# Side-chain edits to a minibinder against Echinococcus granulosus fatty acid-binding protein homolog 1

Target sequence: MEAFLGTWKMEKSEGFDKIMERLGVDFVTRKMGNLVKPNLIVTDLGGGKYKMRSESTFKTTECSFKLGEKFKEVTPDSREVASLITVENGVMKHEQDDKTKVTYIERVVEGNELKATVKVDEVVCVRTYSKVA

Starting binder, 69 residues: SEEEEEEDEAKEEGLKAGLTRLHKAFIRYLEANPEISEADKQRRLRAFRRHSEEIVEEFRREAAERRAQ

The two are predicted to dock like this:
């Protein structure tokens, strides 16, 4: 978890429109979502608990979790999902289950770059962040 | 063709209506969050309007390109 802590600015997002479409997000919301590049903030709350916050000019979402324990999460597109986060060999694996589809997110940090690979079925999105602090 | 232009205009009006709905929802979100300063609210509203304009402009360009093919 230590490598993931901090504030990450989204620099690039490829394939996010198709992910949103596969998840049932309406056309207009997808158009706005493709323009927004939220910051990602990961915080150590102590006691093995962490917070992950997505901040944009339009919306802020956040969740708190312990590794390996399922928790409820509300996604930026307002779906309530059952989530699980683990870290294995430096890879943060994040699952979001909305009862019809599971979104798989893998985050890897290399230097000052965080790369998030998002998958739903065969659809893949890659998001790249740079560390602010 | 004239039929394609009319269809594209109808789709554009639907897009604008959807953006208006998102704008109203965004205003309600900002009003429900008193910790956001008025200056920050105005900055976010300007950003929303800019993005909305970009979305409509992109739609118009793509529609015009389709009609020219």
């Amino acid at each position: 978890m230590e490598a993931f802590l901090g504030t990450w600015k989204m620099e690039k997002s490829e394939g996010f429109d198709k992910i949103m479409e596969r998840l049932g997000v309406d056309f207009v919301t997808r158009k706005m979502g493709n323009l927004v590049k939220p910051n990602l903030i990961v915080t150590d709350l102590g006691g093995g608990k962490y917070k992950m916050r997505s901040e944009s000019t339009f919306k802020t979402t956040e969740c708190s979790f312990k590794l390996g324990e399922k928790f409820k999460e509300v996604t930026p597109d307002s779906r309530e999902v059952a989530s699980l986060i683990t870290v294995e060999n430096g890879v943060m694996k994040h699952e979001q289950d909305d009862k019809t589809k599971v979104t798989y997110i893998e985050r890897v940090v290399e230097g000052n770059e965080l790369k998030a690979t998002v998958k739903v079925d065969e659809v893949v999105c890659v998001r790249t962040y740079s560390k602010v602090a | 063709s004239e039929e394609e232009e009319e269809e594209d205009e109808a789709k554009e009006e639907g897009l604008k209506a959807g953006l208006t709905r998102l704008h109203k929802a965004f205003i309600r979100y900002l009003e429900a969050n008193p910790e956001i300063s008025e200056a920050d609210k105005q900055r976010r509203l300007r950003a929303f309007r800019r993005h909305s304009e970009e979305i409509v402009e992109e739609f118009r360009r793509e529609a015009a390109e389709r009609r020219a093919q």

The site on this fatty acid-binding protein has two parts: a largely nonpolar helical surface including F27, V28, K31, M32 and L35, and a loop from S56 to K59 that leads into a strand at T60. From the binder's first helix, L19 and L22 rest on target V28, and F26 meets target F58. From its second, R44, F48, H51 and I55 span the site from the loop to the helical surface.

All structures and binding outcomes here are computed, not measured. Each step edits the reference, the best design so far, and is compared with it.

## Step 1: L22S/R44E/I55Y

Binder L22 contacts target V28, R44 hydrogen-bonds to the backbone of target T57, and I55 covers target K31, M32 and L35. With L22S/R44E/I55Y, the design is a far looser predicted binder than the reference. No reliable binding pose emerges. Lost nonpolar contact, charge reversal and added bulk are all possible causes.

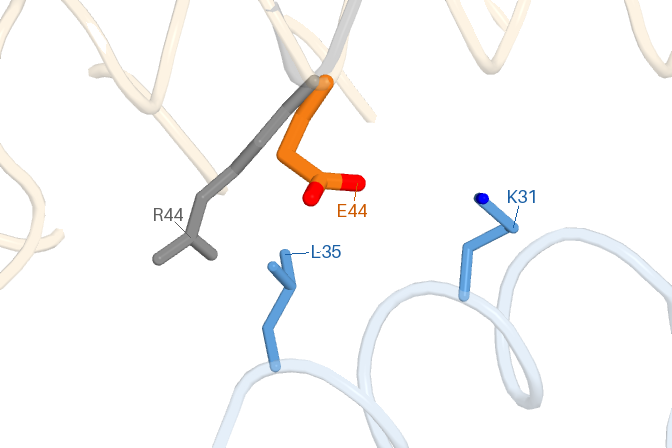
R44E near target K31 and L35, with the old binder overlaid on the new pose, the old side chain gray, the new one orange and target residues blue. In every panel, a dashed line is a polar contact in that particular model; the discussion ignores those that don't recur across predictions.

## Step 2: L19W

Binder L19 lies against target V28. Bearing L19W, the binder is predicted to bind much less strongly. Its placement becomes uncertain, perhaps because tryptophan is too large for the space leucine fills.

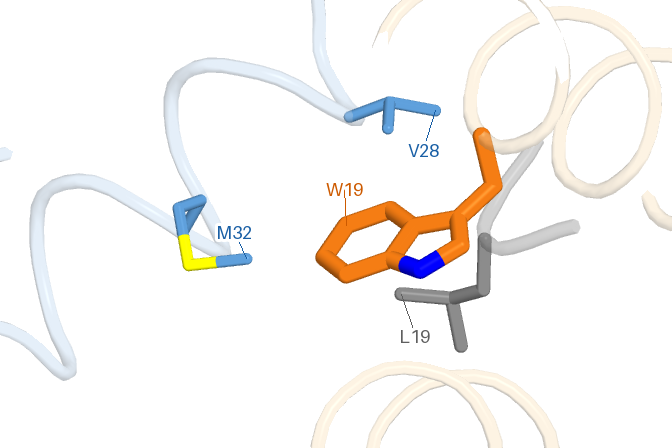
L19W with target V28 and M32.

## Step 3: H51R/E54R/A64R

Binder H51 contacts target M32, L35 and F58, E54 grazes L35, and A64 has no lasting contact. If H51R/E54R/A64R is made, binding is expected to be severely compromised. No dependable pose shows why, though long, charged arginines at 51 and 54 may suit the nonpolar surface poorly.

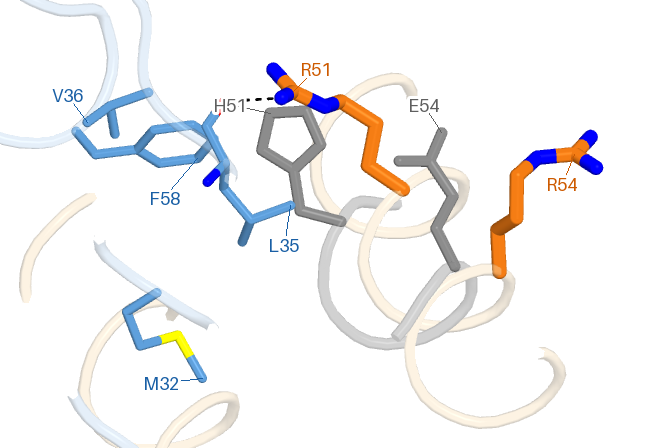
H51R/E54R with target M32, L35, V36 and F58.

## Step 4: H51E

This edit replaces only the binder histidine facing target M32, L35 and F58. In the H51E variant, predicted recognition is far poorer than in the reference. The binder cannot be placed with confidence. A plausible cause is the cost of stripping water from a carboxylate that reaches in among nonpolar side chains.

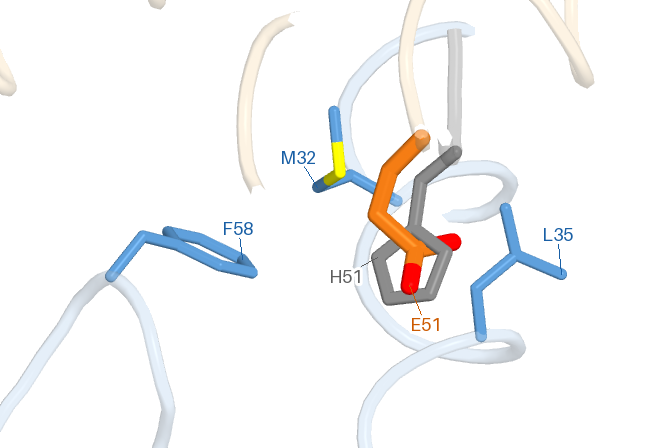
H51E with target M32, L35 and F58.

## Step 5: F26L/R49V/H51R

Binder F26 and H51 share target F58, H51 also meets M32 and L35, and R49 has no regular partner. Modeling suggests that, upon F26L/R49V/H51R, the binder loses affinity. L26 keeps the F58 contact, while R51 gives it up and hydrogen-bonds to the L35 backbone. Binder Y29 and R44 also gain hydrogen bonds, to target T60 and S56, but these evidently do not offset the cost of the edits.

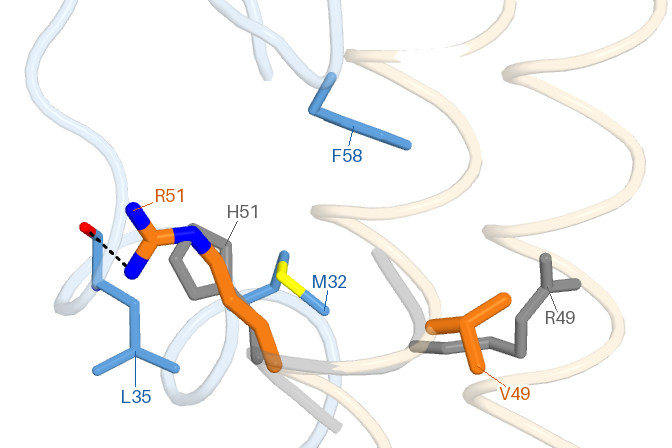
R49V/H51R with target M32, L35 and F58.

## Step 6: Y29S/H51L

Binder Y29 brushes target F58, K59 and T60, while H51 sits on M32, L35 and F58. Y29S/H51L yields a looser predicted binder than the reference. L51 keeps the histidine's partners, S29 loses touch with the target, and binder L15 reaches target V28. Either edit could be responsible.

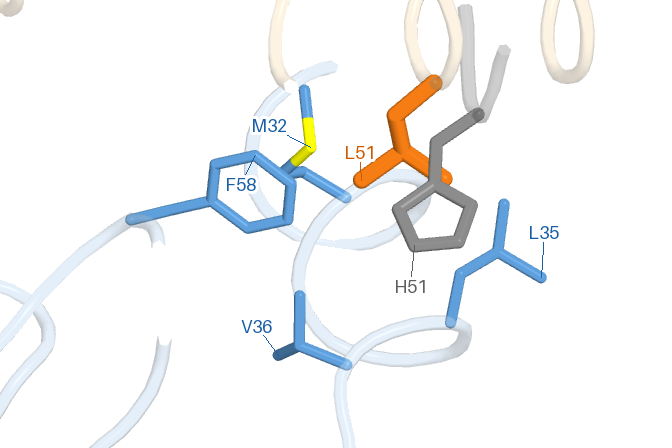
H51L with target M32, L35, V36 and F58.

## Step 7: E54I

Binder E54 only skims target L35. Bearing E54I, the binder is predicted to bind more strongly. I54 now packs against L35, and the gain likely comes from giving that leucine a nonpolar neighbor in place of a charged one. This design becomes the reference.

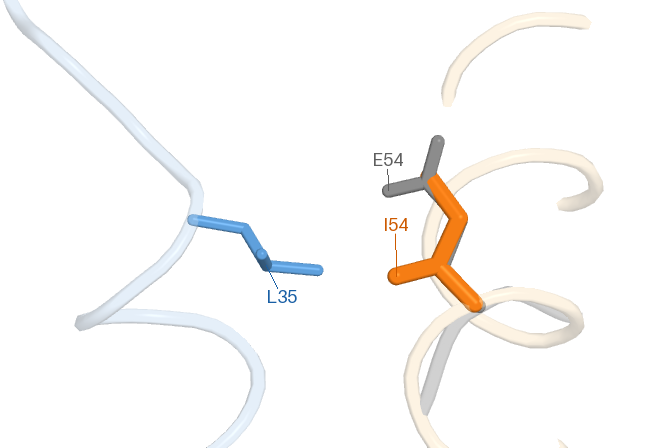
E54I with target L35.

## Step 8: A10E/A47L

Binder A10 makes no consistent contact, and A47 touches target F58. If A10E/A47L is made, binding is expected to be essentially untouched. E10 stays off the interface, and L47 adds contact with target T57 to no evident net benefit. Neither edit is kept.

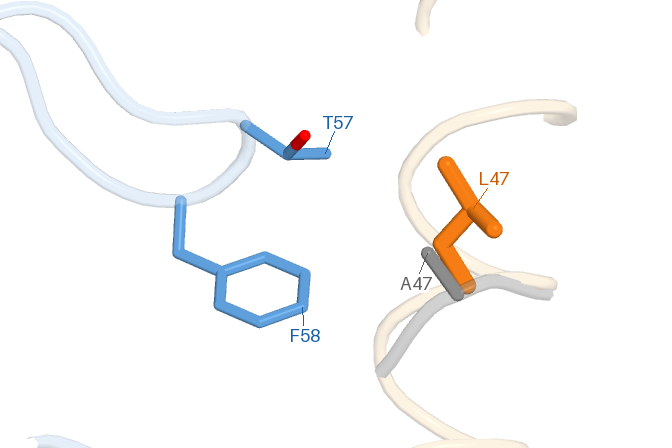
A47L with target T57 and F58.

## Step 9: H51V

Binder H51 still faces target M32, L35 and F58. In the H51V variant, predicted recognition is slightly poorer than in the reference. Valine retains these partners, but binder I54 leaves target L35 and R44 loses its hydrogen bond to target T57. Binder R21 gains a salt bridge to target D26, and binder F59 meets target F27. The smaller, branched residue may shift the binder into a marginally less favorable position.

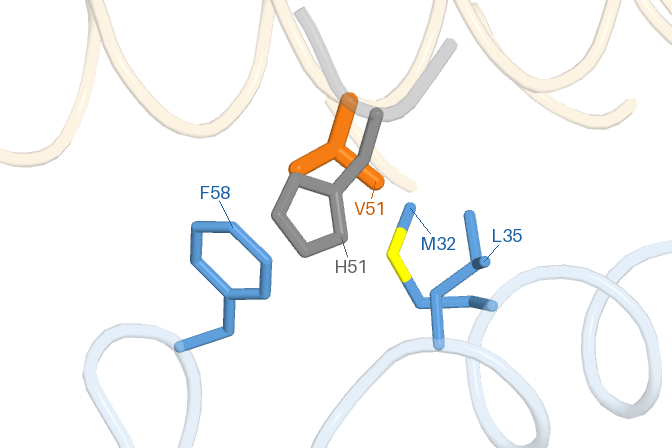
H51V with target M32, L35 and F58.

## Step 10: F26H/A47I

Binder F26 and A47 both contact target F58. Modeling suggests that, upon F26H/A47I, the binder gains affinity. H26 stays on F58 and I47 settles on target T57, although binder R44 loses its backbone hydrogen bond and H51 leaves F58. A polar ring and a larger aliphatic residue may fit the loop better, but their contributions cannot be separated. Both join E54I in the reference.

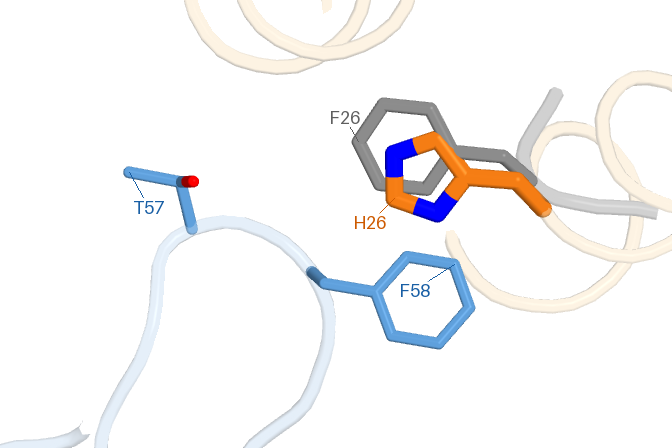
F26H with target T57 and F58.

## Step 11: L22T

Binder L22 now lies against target V28 and M32. L22T gives a looser predicted binder than the reference. T22 contacts target F58 instead, and binder L15 picks up target F27. The shorter, more polar threonine probably covers the helical surface less well.

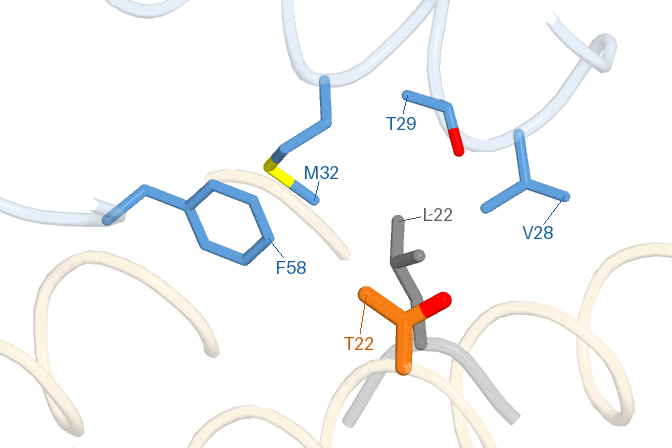
L22T with target V28, T29, M32 and F58.

## Step 12: E9R/R43Y/H51D

Binder E9 has no stable partner, R43 grazes target T57, and H51 contacts target M32 and L35. Bearing E9R/R43Y/H51D, the binder binds with about unchanged predicted strength. Y43 rests on T57, D51 keeps M32 and L35, and R9 remains free. Aspartate may be tolerated where glutamate is not because it is shorter, though the surrounding sequence also differs. The reference stays as it is.

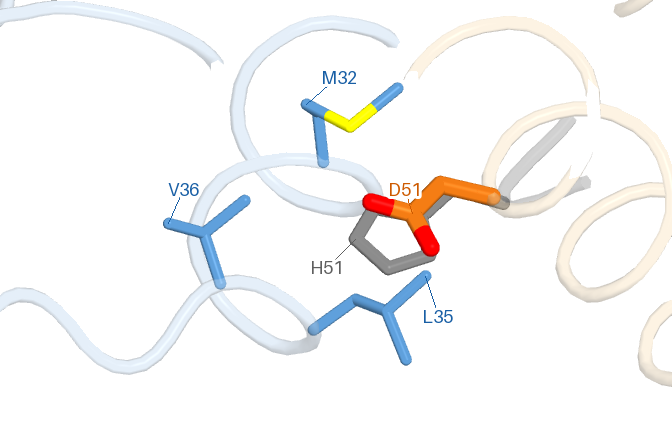
H51D with target M32, L35 and V36.

## Step 13: L22H/R44H/I55W

Binder L22 meets target V28 and M32, R44 meets T57, and I55 meets K31, M32 and L35. If L22H/R44H/I55W is made, binding is expected to be severely compromised. As in step 1, no reliable pose results. Both sets put a polar residue at 22, remove R44 and put a large aromatic at 55, so the cause remains unresolved.

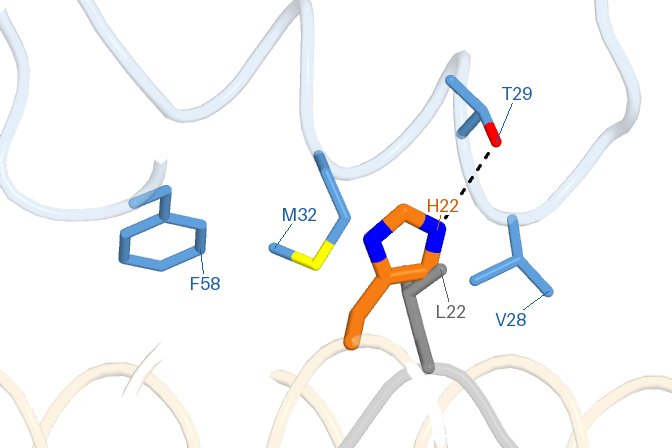
L22H with target V28, T29, M32 and F58.

## Step 14: H26Q/F48V

Binder H26 touches target F58, and F48 bridges target M32 and F58. In the H26Q/F48V variant, predicted recognition is poorer than in the reference. Q26 keeps its contact and hydrogen-bonds to the backbone of target T57 and F58, but V48 hardly reaches either former partner. Losing the ring at 48 is a plausible cause, though that edit is not tested alone.

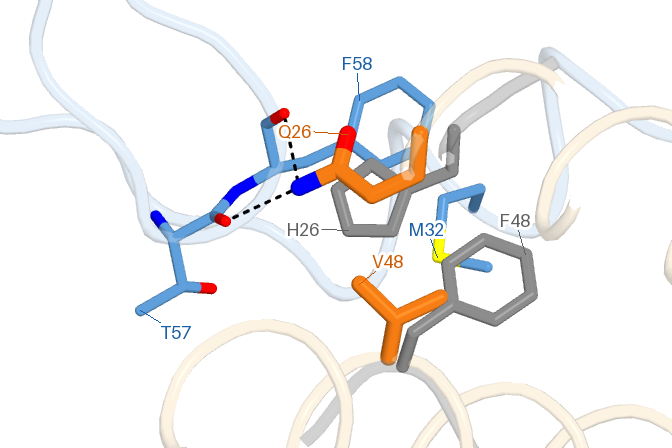
H26Q/F48V with target M32, T57 and F58.

## Step 15: R43Y/H51N/A64R

Binder R43 skims target T57, H51 contacts target M32 and L35, and A64 lies off the interface. Modeling suggests that, upon R43Y/H51N/A64R, the binder gains a little affinity. Y43 lies against T57, N51 keeps the histidine's partners, and R64 makes no lasting contact. Comparison with step 12 hints that a neutral amide suits position 51 better than a carboxylate, although positions 9 and 64 also differ. All three edits enter the reference.

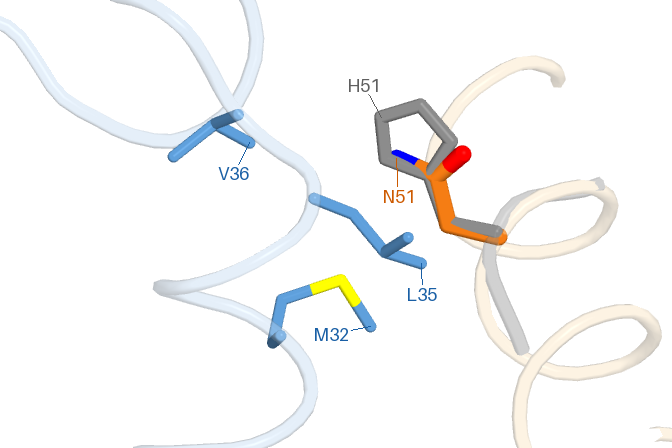
H51N with target M32, L35 and V36.

## Step 16: G18A

Binder G18 scarcely reaches target V28. With G18A, the design is a slightly looser predicted binder than the reference. A18 contacts V28, while binder L22 gains V28 and loses target F58. The added methyl may nudge the first helix out of its preferred fit.

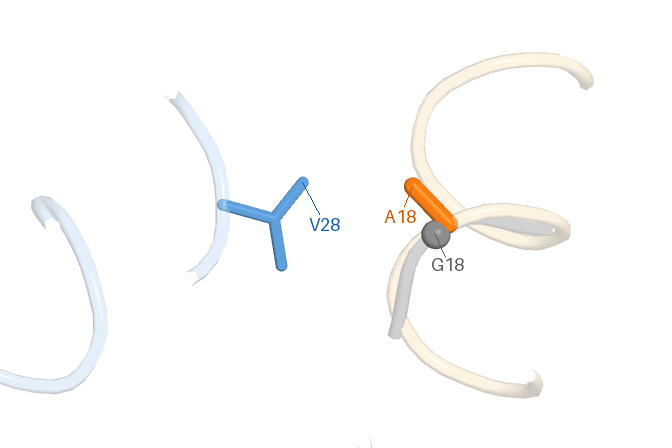
G18A with target V28.

## Step 17: D40E

Binder D40 has no persistent target contact. Bearing D40E, the binder is predicted to bind about as strongly as the reference. E40 keeps the charge and also stays clear of the target, which likely explains the result. The edit is not kept.

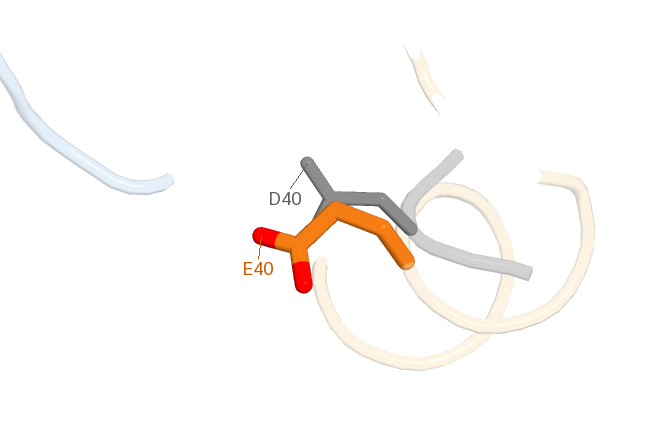
D40E, with no target residue close enough to be drawn.

## The resulting design

The best design comes from step 15 and carries F26H/R43Y/A47I/H51N/E54I/A64R. Its predicted binding is far better than that of the starting binder, and its interface is modeled with moderate confidence.

Final sequence: SEEEEEEDEAKEEGLKAGLTRLHKAHIRYLEANPEISEADKQYRLRIFRRNSEIIVEEFRREARERRAQ

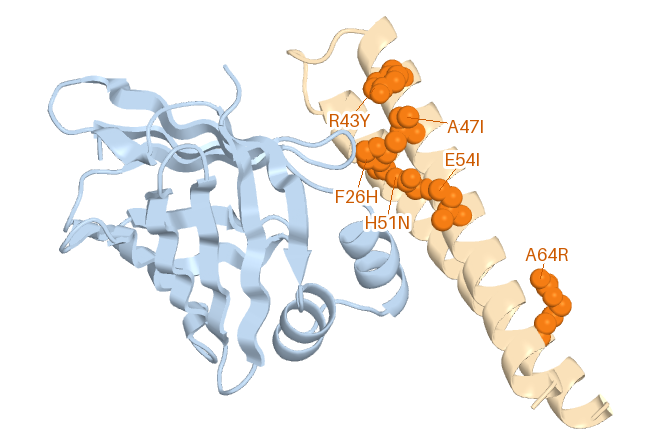
The final complex, with the target pale blue, the binder pale orange and side chains that differ from the start as orange spheres.

## What the target wants from a binder

Against target V28, K31, M32 and L35, the predictions favor medium-sized aliphatic residues: binder L19, L22, I54 and I55. Single edits support the first three, whereas I55 is changed only in combination. Binder F48 links target M32 to F58 and probably needs its ring.

Along the target loop, they favor H26 on target F58, with Y43, R44 and I47 around target T57. In the final model, binder H26 and Y29 also hydrogen-bond to the target backbone at F58 and T60. Position 51 appears best served by a compact, neutral, polar residue, asparagine or histidine, despite its nonpolar partners.

The predictions strongly disfavor tryptophan at 19 and glutamate at 51, clearly disfavor threonine at 22, and slightly disfavor alanine at 18 and valine at 51. Arginine at 51 and large aromatics at 55 occur only in losing combinations and warrant caution. Extra hydrogen bonds do not appear worth gaining at the expense of existing nonpolar packing.